# Substitutions in an antibody Fv against large ribosomal subunit protein bL21

The target was large ribosomal subunit protein bL21 from a Peregrinibacteria bacterium.

Target sequence: MIEFAGLKFKEFIMYAIIEDGAHQYKIEKGEILCLESKDIEEGKKFEIKQVLLVMDDKKTEIGAPFVSYTVELKVLRHFRGDKLRIFKKKAKKRYERVQGHRQNYTEVEVLSIKASK

Starting Fv, with VH and VL each numbered sequentially: VH: EVQLQESGPSLVKPSQTLSLTCSVTGDSVTFKAWSWIRKFPGNKLEYMGYILLAGGAYYHPSLKSRISITRDTSKNQYYLQLNSVTTEDTATYYCASYNLRVWGAGTTVTVSS VL: DIVLTQSPATLSVTPGDSVSLSCRASQSVEDQLHWYQQKSHESPRLLIKYTSERASGIPSRFSGSGSGTDFTLSINSVETEDFGMYFCQQSYDQPRTFGGGTKLEIK

Every structure and every effect on binding described here was predicted by computer, and none was measured.

## Trial 1

The starting design served as the baseline and received VH A54Y in CDR-H2 together with VL Y50T/A55Y/S56N in CDR-L2. It had no reliable placement on the target, so the old residues had no known partners.

Computed binding went down, and the baseline was kept. The variant could not be placed reliably either, which left no contacts to explain the decline.

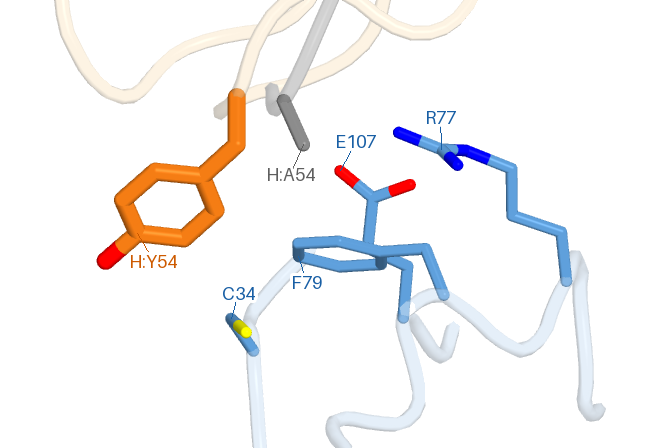
VH A54Y is shown with the old side chain in gray, the new one in orange, and target C34, R77, F79 and E107 in blue. Throughout, dashed lines are the polar contacts of just the one model drawn; the text goes by what most predictions agree on, which may be fewer bonds.

## Trial 2

VH Y98K in CDR-H3 was combined with VL D31Q in CDR-L1 and VL R54H/A55I in CDR-L2. Again, no contacts could be assigned to the original residues.

The set was predicted to be harmful and was dropped. The binding mode remained uncertain, so the loss could not be traced to any interaction.

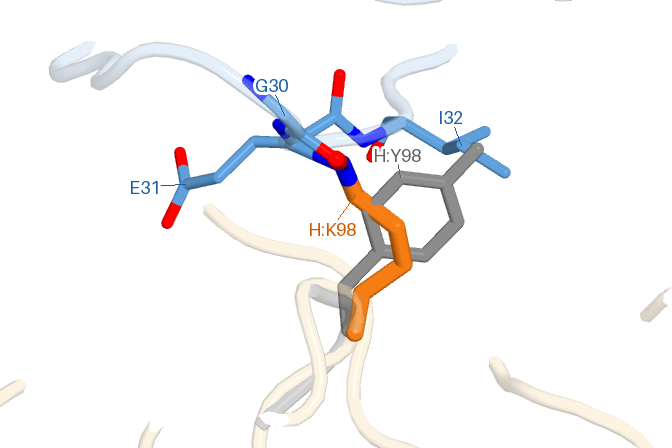
VH Y98K is shown near target G30, E31 and I32, with the old binder laid onto the new pose.

## Trial 3

VH L53D added a negative charge to CDR-H2, while VL D93S removed one from CDR-L3. Neither old residue had an established target partner.

Computed binding went up greatly, and the pair entered the baseline. The Fv could now be placed on the target, yet neither VH D53 nor VL S93 touched it consistently. Direct contacts therefore did not explain the gain. An indirect effect on loop shape or charge distribution was possible, but the share of each substitution was unknown.

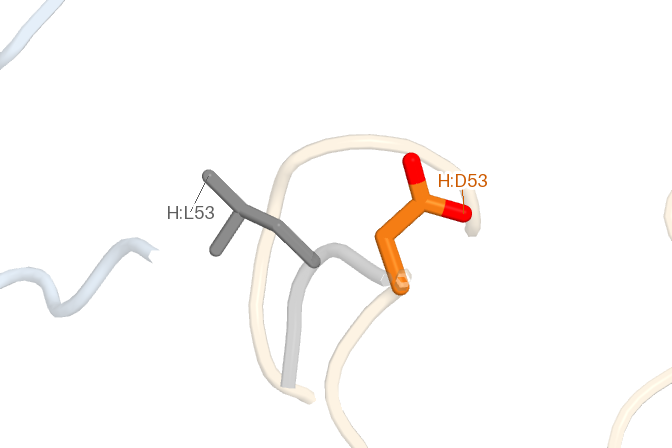
VH L53D is shown with the old binder laid onto the new pose and no target residue near enough to draw.

## Trial 4

VH K32H/A54L altered CDR-H1 and CDR-H2. VH K32 had only grazed target E28, whereas VH A54 had rested against target C34, F79 and Y105.

The pair was predicted to be very harmful, so the baseline stood. VH H32 lay against target E31 and hydrogen-bonded to it, but VH L54 retained only target Y105. Although VL Y50 gained contact with target G30, VH A33 lost target I32, VH L52 lost target L33, and VH Y98 lost its hydrogen bond to target E109. These scattered losses suggested that the Fv had shifted. The branched leucine may have fitted poorly, though the histidine could also have been responsible.

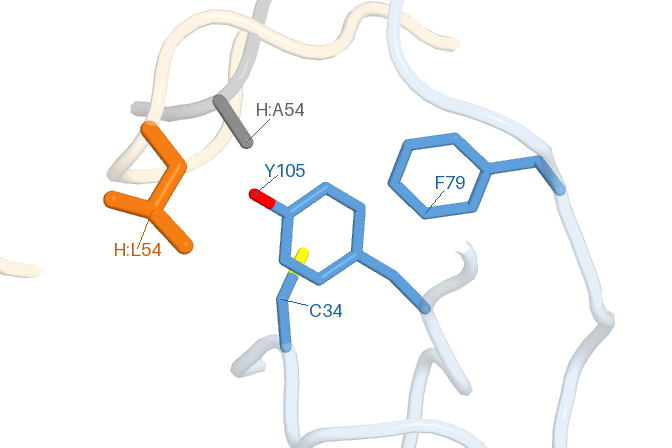
VH A54L is shown with target C34, F79 and Y105.

## Trial 5

VH L52V shortened a CDR-H2 side chain that had packed against target I32, L33, C34 and E107.

The substitution was predicted to be harmless, but it brought no clear gain and was not retained. Valine kept target I32 and C34 and exchanged L33 and E107 for F79. One set of packing contacts had apparently replaced another of similar value.

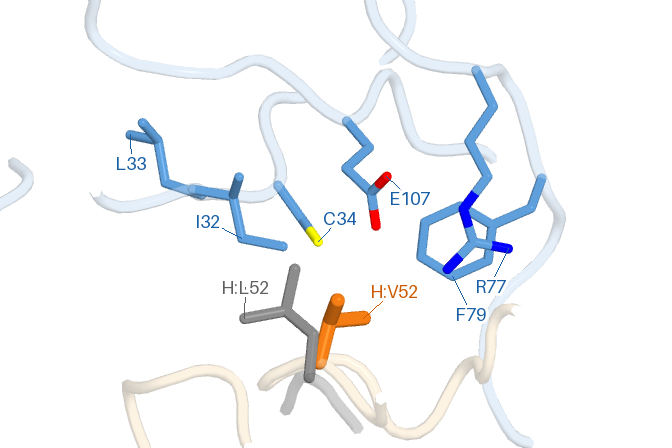
VH L52V is shown among target I32, L33, C34, R77, F79 and E107.

## Trial 6

VH L52N put a polar amide in place of the same leucine, which had lain against target I32, L33, C34 and E107.

Computed binding went up, and VH N52 became part of the baseline. The asparagine still touched target C34 and now hydrogen-bonded to target E107. Next to it, VH D53 began to pack against target L33 and C34 and formed a hydrogen bond to the C34 backbone.

Asparagine is close to leucine in size but can donate a hydrogen bond to a carboxylate, which neither leucine nor valine can do with its side chain. That pairing, along with the closer fit of the neighboring residue, probably accounted for the gain.

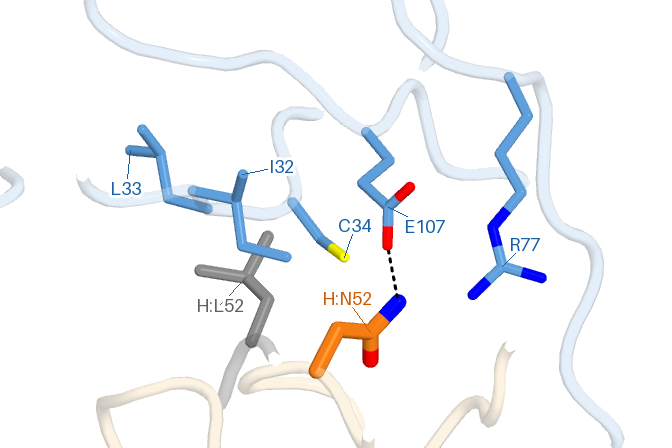
VH L52N is shown among target I32, L33, C34, R77 and E107.

## Trial 7

VH D53E/G56L/N99F was combined with VL Y92L. In CDR-H2, VH D53 had packed against target L33 and C34 and bonded to the C34 backbone, while VH G56 had brushed target R77 and F79. VH N99 in CDR-H3 had hydrogen-bonded to target E31, and VL Y92 had made a backbone hydrogen bond to target K74.

Computed binding fell steeply, and the set was discarded. No dependable binding mode remained. Phenylalanine could not reproduce the side-chain hydrogen bonding of VH N99, and the larger CDR-H2 residues may have crowded the interface, but no single cause could be isolated.

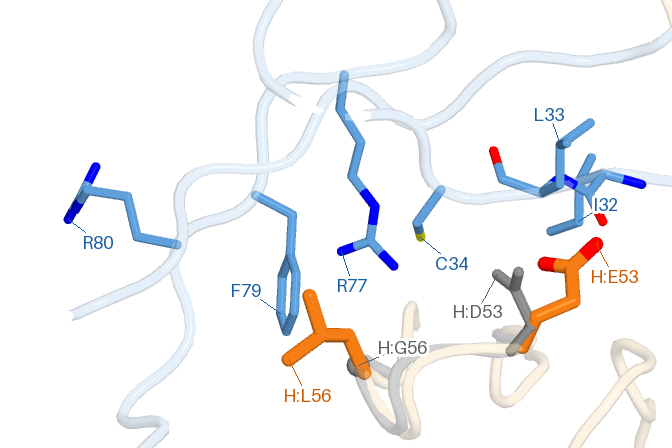
VH D53E/G56L is shown near target I32, L33, C34, R77, F79 and R80, with the variant laid onto the earlier design's pose.

## Trial 8

VH A57F placed an aromatic ring at a CDR-H2 position where alanine had made a backbone hydrogen bond to target R77.

This substitution was predicted to be harmful, and the alanine stayed. The backbone bond survived and the ring found no new partner. The contacts thus gave no reason for the loss, although they showed that the added bulk supplied no packing.

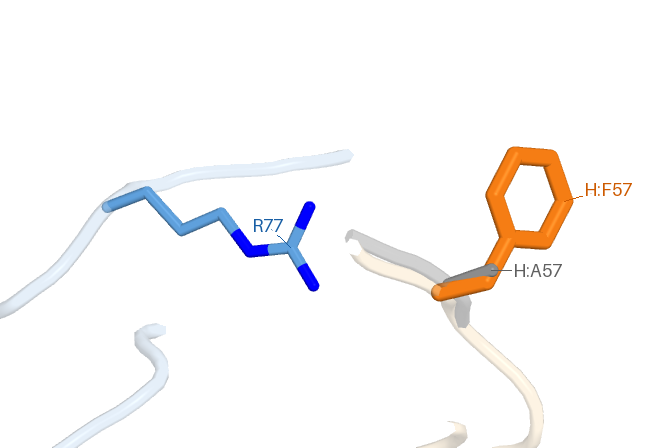
VH A57F is shown beside target R77.

## Trial 9

VL E53L replaced a CDR-L2 glutamate that had formed a salt bridge with target K29.

Computed binding held about level, and the baseline was unchanged. The leucine made only glancing contact with target E11. Elsewhere, VH N52 gained packing against target F79, and VH K32 lost a salt bridge it had made with target E28. The bridge to K29 seemed dispensable, perhaps because exposed charge pairs compete with water, or because the new packing compensated.

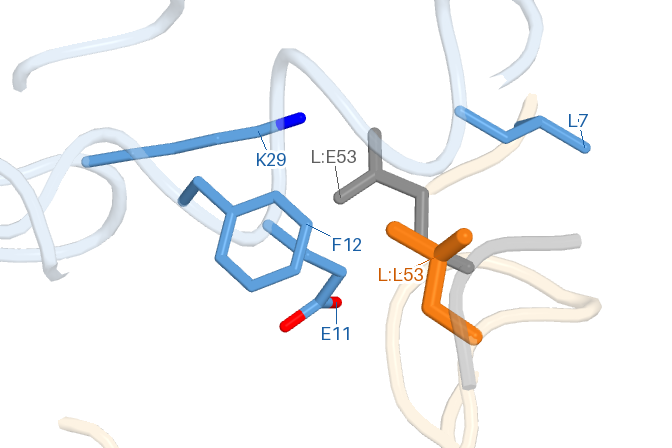
VL E53L is shown with target L7, E11, F12 and K29.

## Trial 10

VH A54M/G56V enlarged two small CDR-H2 residues. VH A54 had been touching target C34 and Y105, and VH G56 had scarcely reached target R77 and F79.

The pair was predicted to be helpful and was carried forward. VH M54 spanned target C34, F79 and Y105, and VH V56 also packed against F79. Fuller coverage of this largely nonpolar patch apparently outweighed the loss of the VH K32 salt bridge to target E28 and of the VH N52 contact with target C34.

Methionine is unbranched and flexible, so it may have adapted to the patch better than the leucine of trial 4. Neither residue was tested alone, however, and the gain here belonged to the pair.

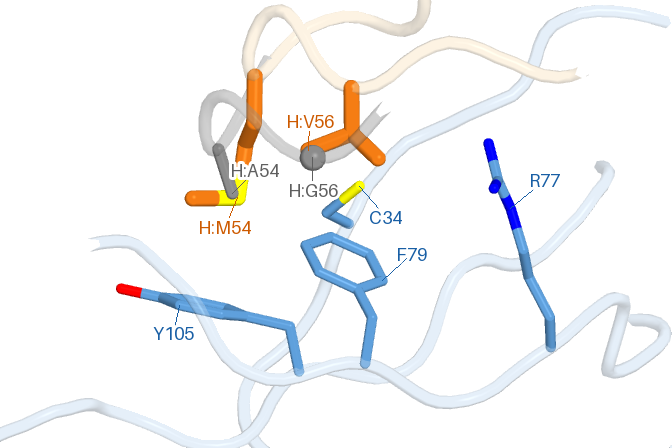
VH A54M/G56V is shown with target C34, R77, F79 and Y105.

## Trial 11

VH A33R in CDR-H1 was paired with VL Y50I in CDR-L2. The alanine had sat against target I32, and the tyrosine against target K29.

Computed binding dropped sharply, so neither substitution was kept. The Fv no longer had a well-defined position on the target. A long, charged arginine probably could not fit where a methyl group had met a hydrophobic side chain, though removal of the tyrosine ring may also have mattered.

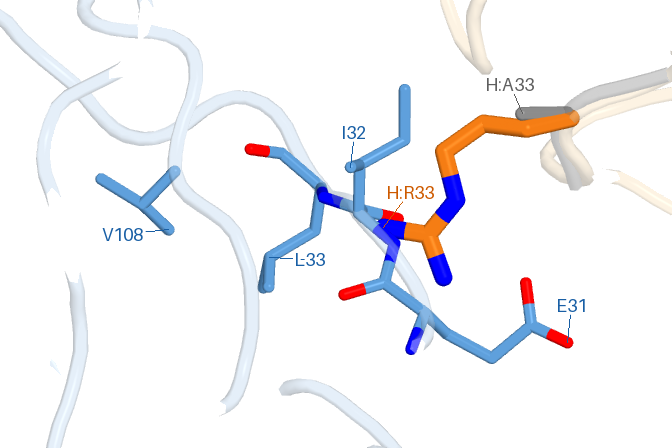
VH A33R is shown near target E31, I32, L33 and V108, with the variant laid onto the earlier design's pose.

## Trial 12

VH A57S and VL Y92L changed residues in CDR-H2 and CDR-L3 that had made backbone hydrogen bonds to target R77 and K74, respectively.

The prediction was that the pair was harmful, and the baseline remained. Both bonds persisted, so the contacts did not account for the decline. As in trial 8, preserving a backbone bond was not enough, possibly because the original side chains helped to shape their loops.

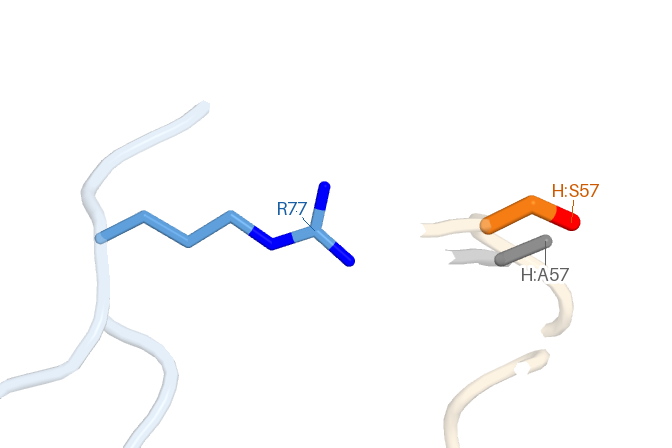
VH A57S is shown beside target R77.

## Trial 13

VH T30S/D53L altered CDR-H1 and restored the starting leucine in CDR-H2. VH T30 had no lasting target contact, while VH D53 had packed against target L33 and C34 and bonded to the C34 backbone.

The combination was predicted to be harmless, with no clear benefit, and was not adopted. VH S30 also stayed clear of the target, and VH L53 packed against target I32. VH K32 regained its salt bridge to target E28, and VH Y98 gained packing against target E109. These contacts may have offset those lost. The aspartate introduced in trial 3 was evidently not essential in this background.

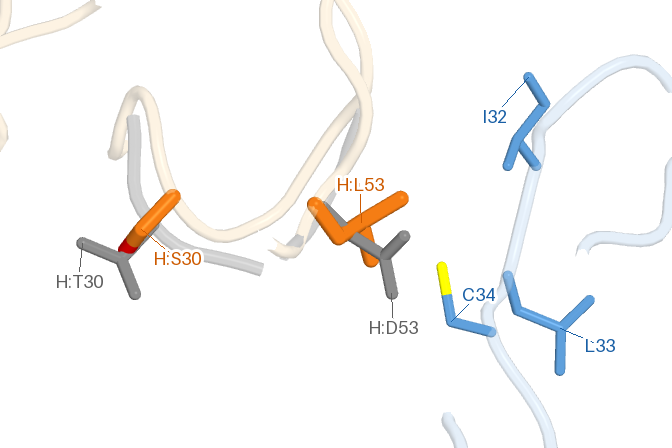
VH T30S/D53L is shown with target I32, L33 and C34.

## Trial 14

VH N52I/V56I was combined with VL Y50Q/S91L. VH N52 had hydrogen-bonded to target E107, and VH V56 had packed against target F79. VL Y50 had rested on target K29, while VL S91 in CDR-L3 had just reached target E109.

Computed binding went down, and the set was rejected. VH I52 packed against target I32 and F79 but lacked the bond to E107, and VH I56 kept F79. VL Q50 hydrogen-bonded to target K29 and the backbone of target L111, whereas VL L91 only skimmed target K74 and E109. VH A33 lost target I32, and VH D53 lost target L33 and its bond to the C34 backbone.

These losses roughly reversed the gains of trial 6, making VH N52I a plausible cause, although the other substitutions could have contributed.

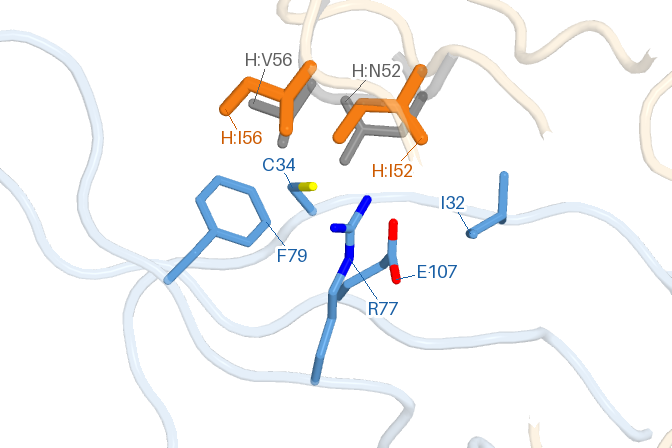
VH N52I/V56I is shown with target I32, C34, R77, F79 and E107.

## Trial 15

VH K32R/D53P/Y98F changed all three VH CDRs, and VL Q32E changed CDR-L1. VH K32 had been in marginal contact with target E28. VH D53 had packed against target L33 and C34 and bonded to the C34 backbone. VH Y98 had packed against target E31 and I32 and hydrogen-bonded to target E109. VL Q32 had lightly touched target K74, E109 and L111.

The set was predicted to be helpful and became the baseline. VH R32 lay against target E31 and formed salt bridges with both E28 and E31. VH P53 packed against target I32, and VH F98 against target I32 and E109, without the former hydrogen bonds. VL E32 formed a salt bridge with target K74, although it also came near the like charge of target E109. In addition, VH N52 touched target C34, VH N99 touched target G30, and VL S91 made a backbone hydrogen bond to target K74.

Arginine's broad guanidinium group suits neighboring carboxylates, and proline may have stiffened CDR-H2. Better charge pairing and packing around I32 probably outweighed the lost bonds, but no substitution could be credited individually.

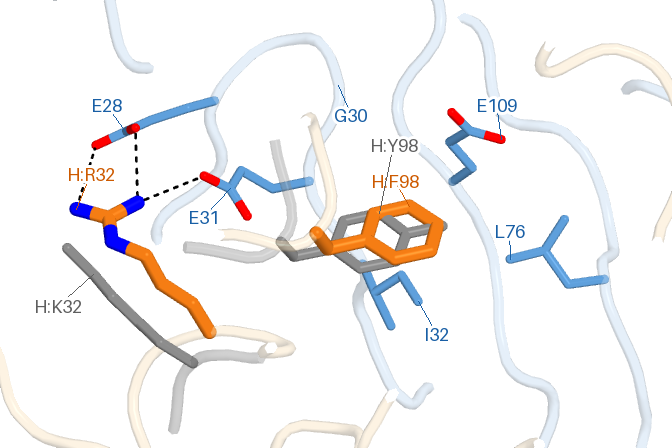
VH K32R/Y98F is shown with target E28, G30, E31, I32, L76 and E109.

## The resulting design

The best design came from trial 15 and carried VH K32R/L52N/L53P/A54M/G56V/Y98F and VL Q32E/D93S. Its computed binding was far above that of the starting Fv, and its interface was predicted with confidence.

Final sequence: VH: EVQLQESGPSLVKPSQTLSLTCSVTGDSVTFRAWSWIRKFPGNKLEYMGYINPMGVAYYHPSLKSRISITRDTSKNQYYLQLNSVTTEDTATYYCASFNLRVWGAGTTVTVSS VL: DIVLTQSPATLSVTPGDSVSLSCRASQSVEDELHWYQQKSHESPRLLIKYTSERASGIPSRFSGSGSGTDFTLSINSVETEDFGMYFCQQSYSQPRTFGGGTKLEIK

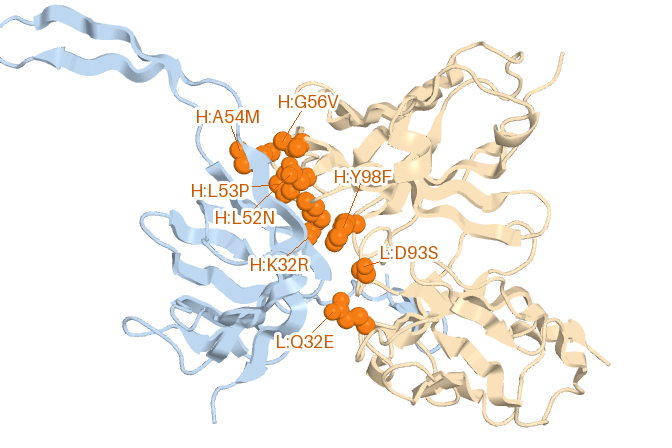
The whole final complex is shown with the target in pale blue, the binder in pale orange, and the side chains that differ from the start as orange spheres.

## What the predictions favored against bL21

The predictions favored nonpolar coverage of two patches on the target's strands. Target I32 was met by VH A33, Y50, P53 and F98. Target C34, F79 and Y105 were covered by the flexible VH M54, with the compact VH V56 adding to F79. Between the patches, target E107 favored a hydrogen-bond donor at VH 52, where asparagine gave the clearest gain from a single substitution. VH Y50 bonded to the same glutamate.

Complementary polar groups surrounded this packing. Target E28 and E31 paired with VH R32, and E31 also with VH N99. Target E11 paired with VH R101 and target E109 with VL R96, while target K45 and K74 paired with VL E30 and E32. Backbone hydrogen bonds linked VH V56 and A57 to target R77, and VL S91 and Y92 to target K74. Several of these residues were never varied, so their individual value was unknown. VH 53 appeared adaptable, and the VL E53 bridge to target K29 was expendable.

The predictions argued most directly against a bulky ring at VH 57. With less certainty, because the substitutions came in groups, they also disfavored a long charged residue at VH 33, leucine or tyrosine at VH 54, a return to a nonpolar residue at VH 52, and replacement of VH N99, VL Y50 or VL Y92.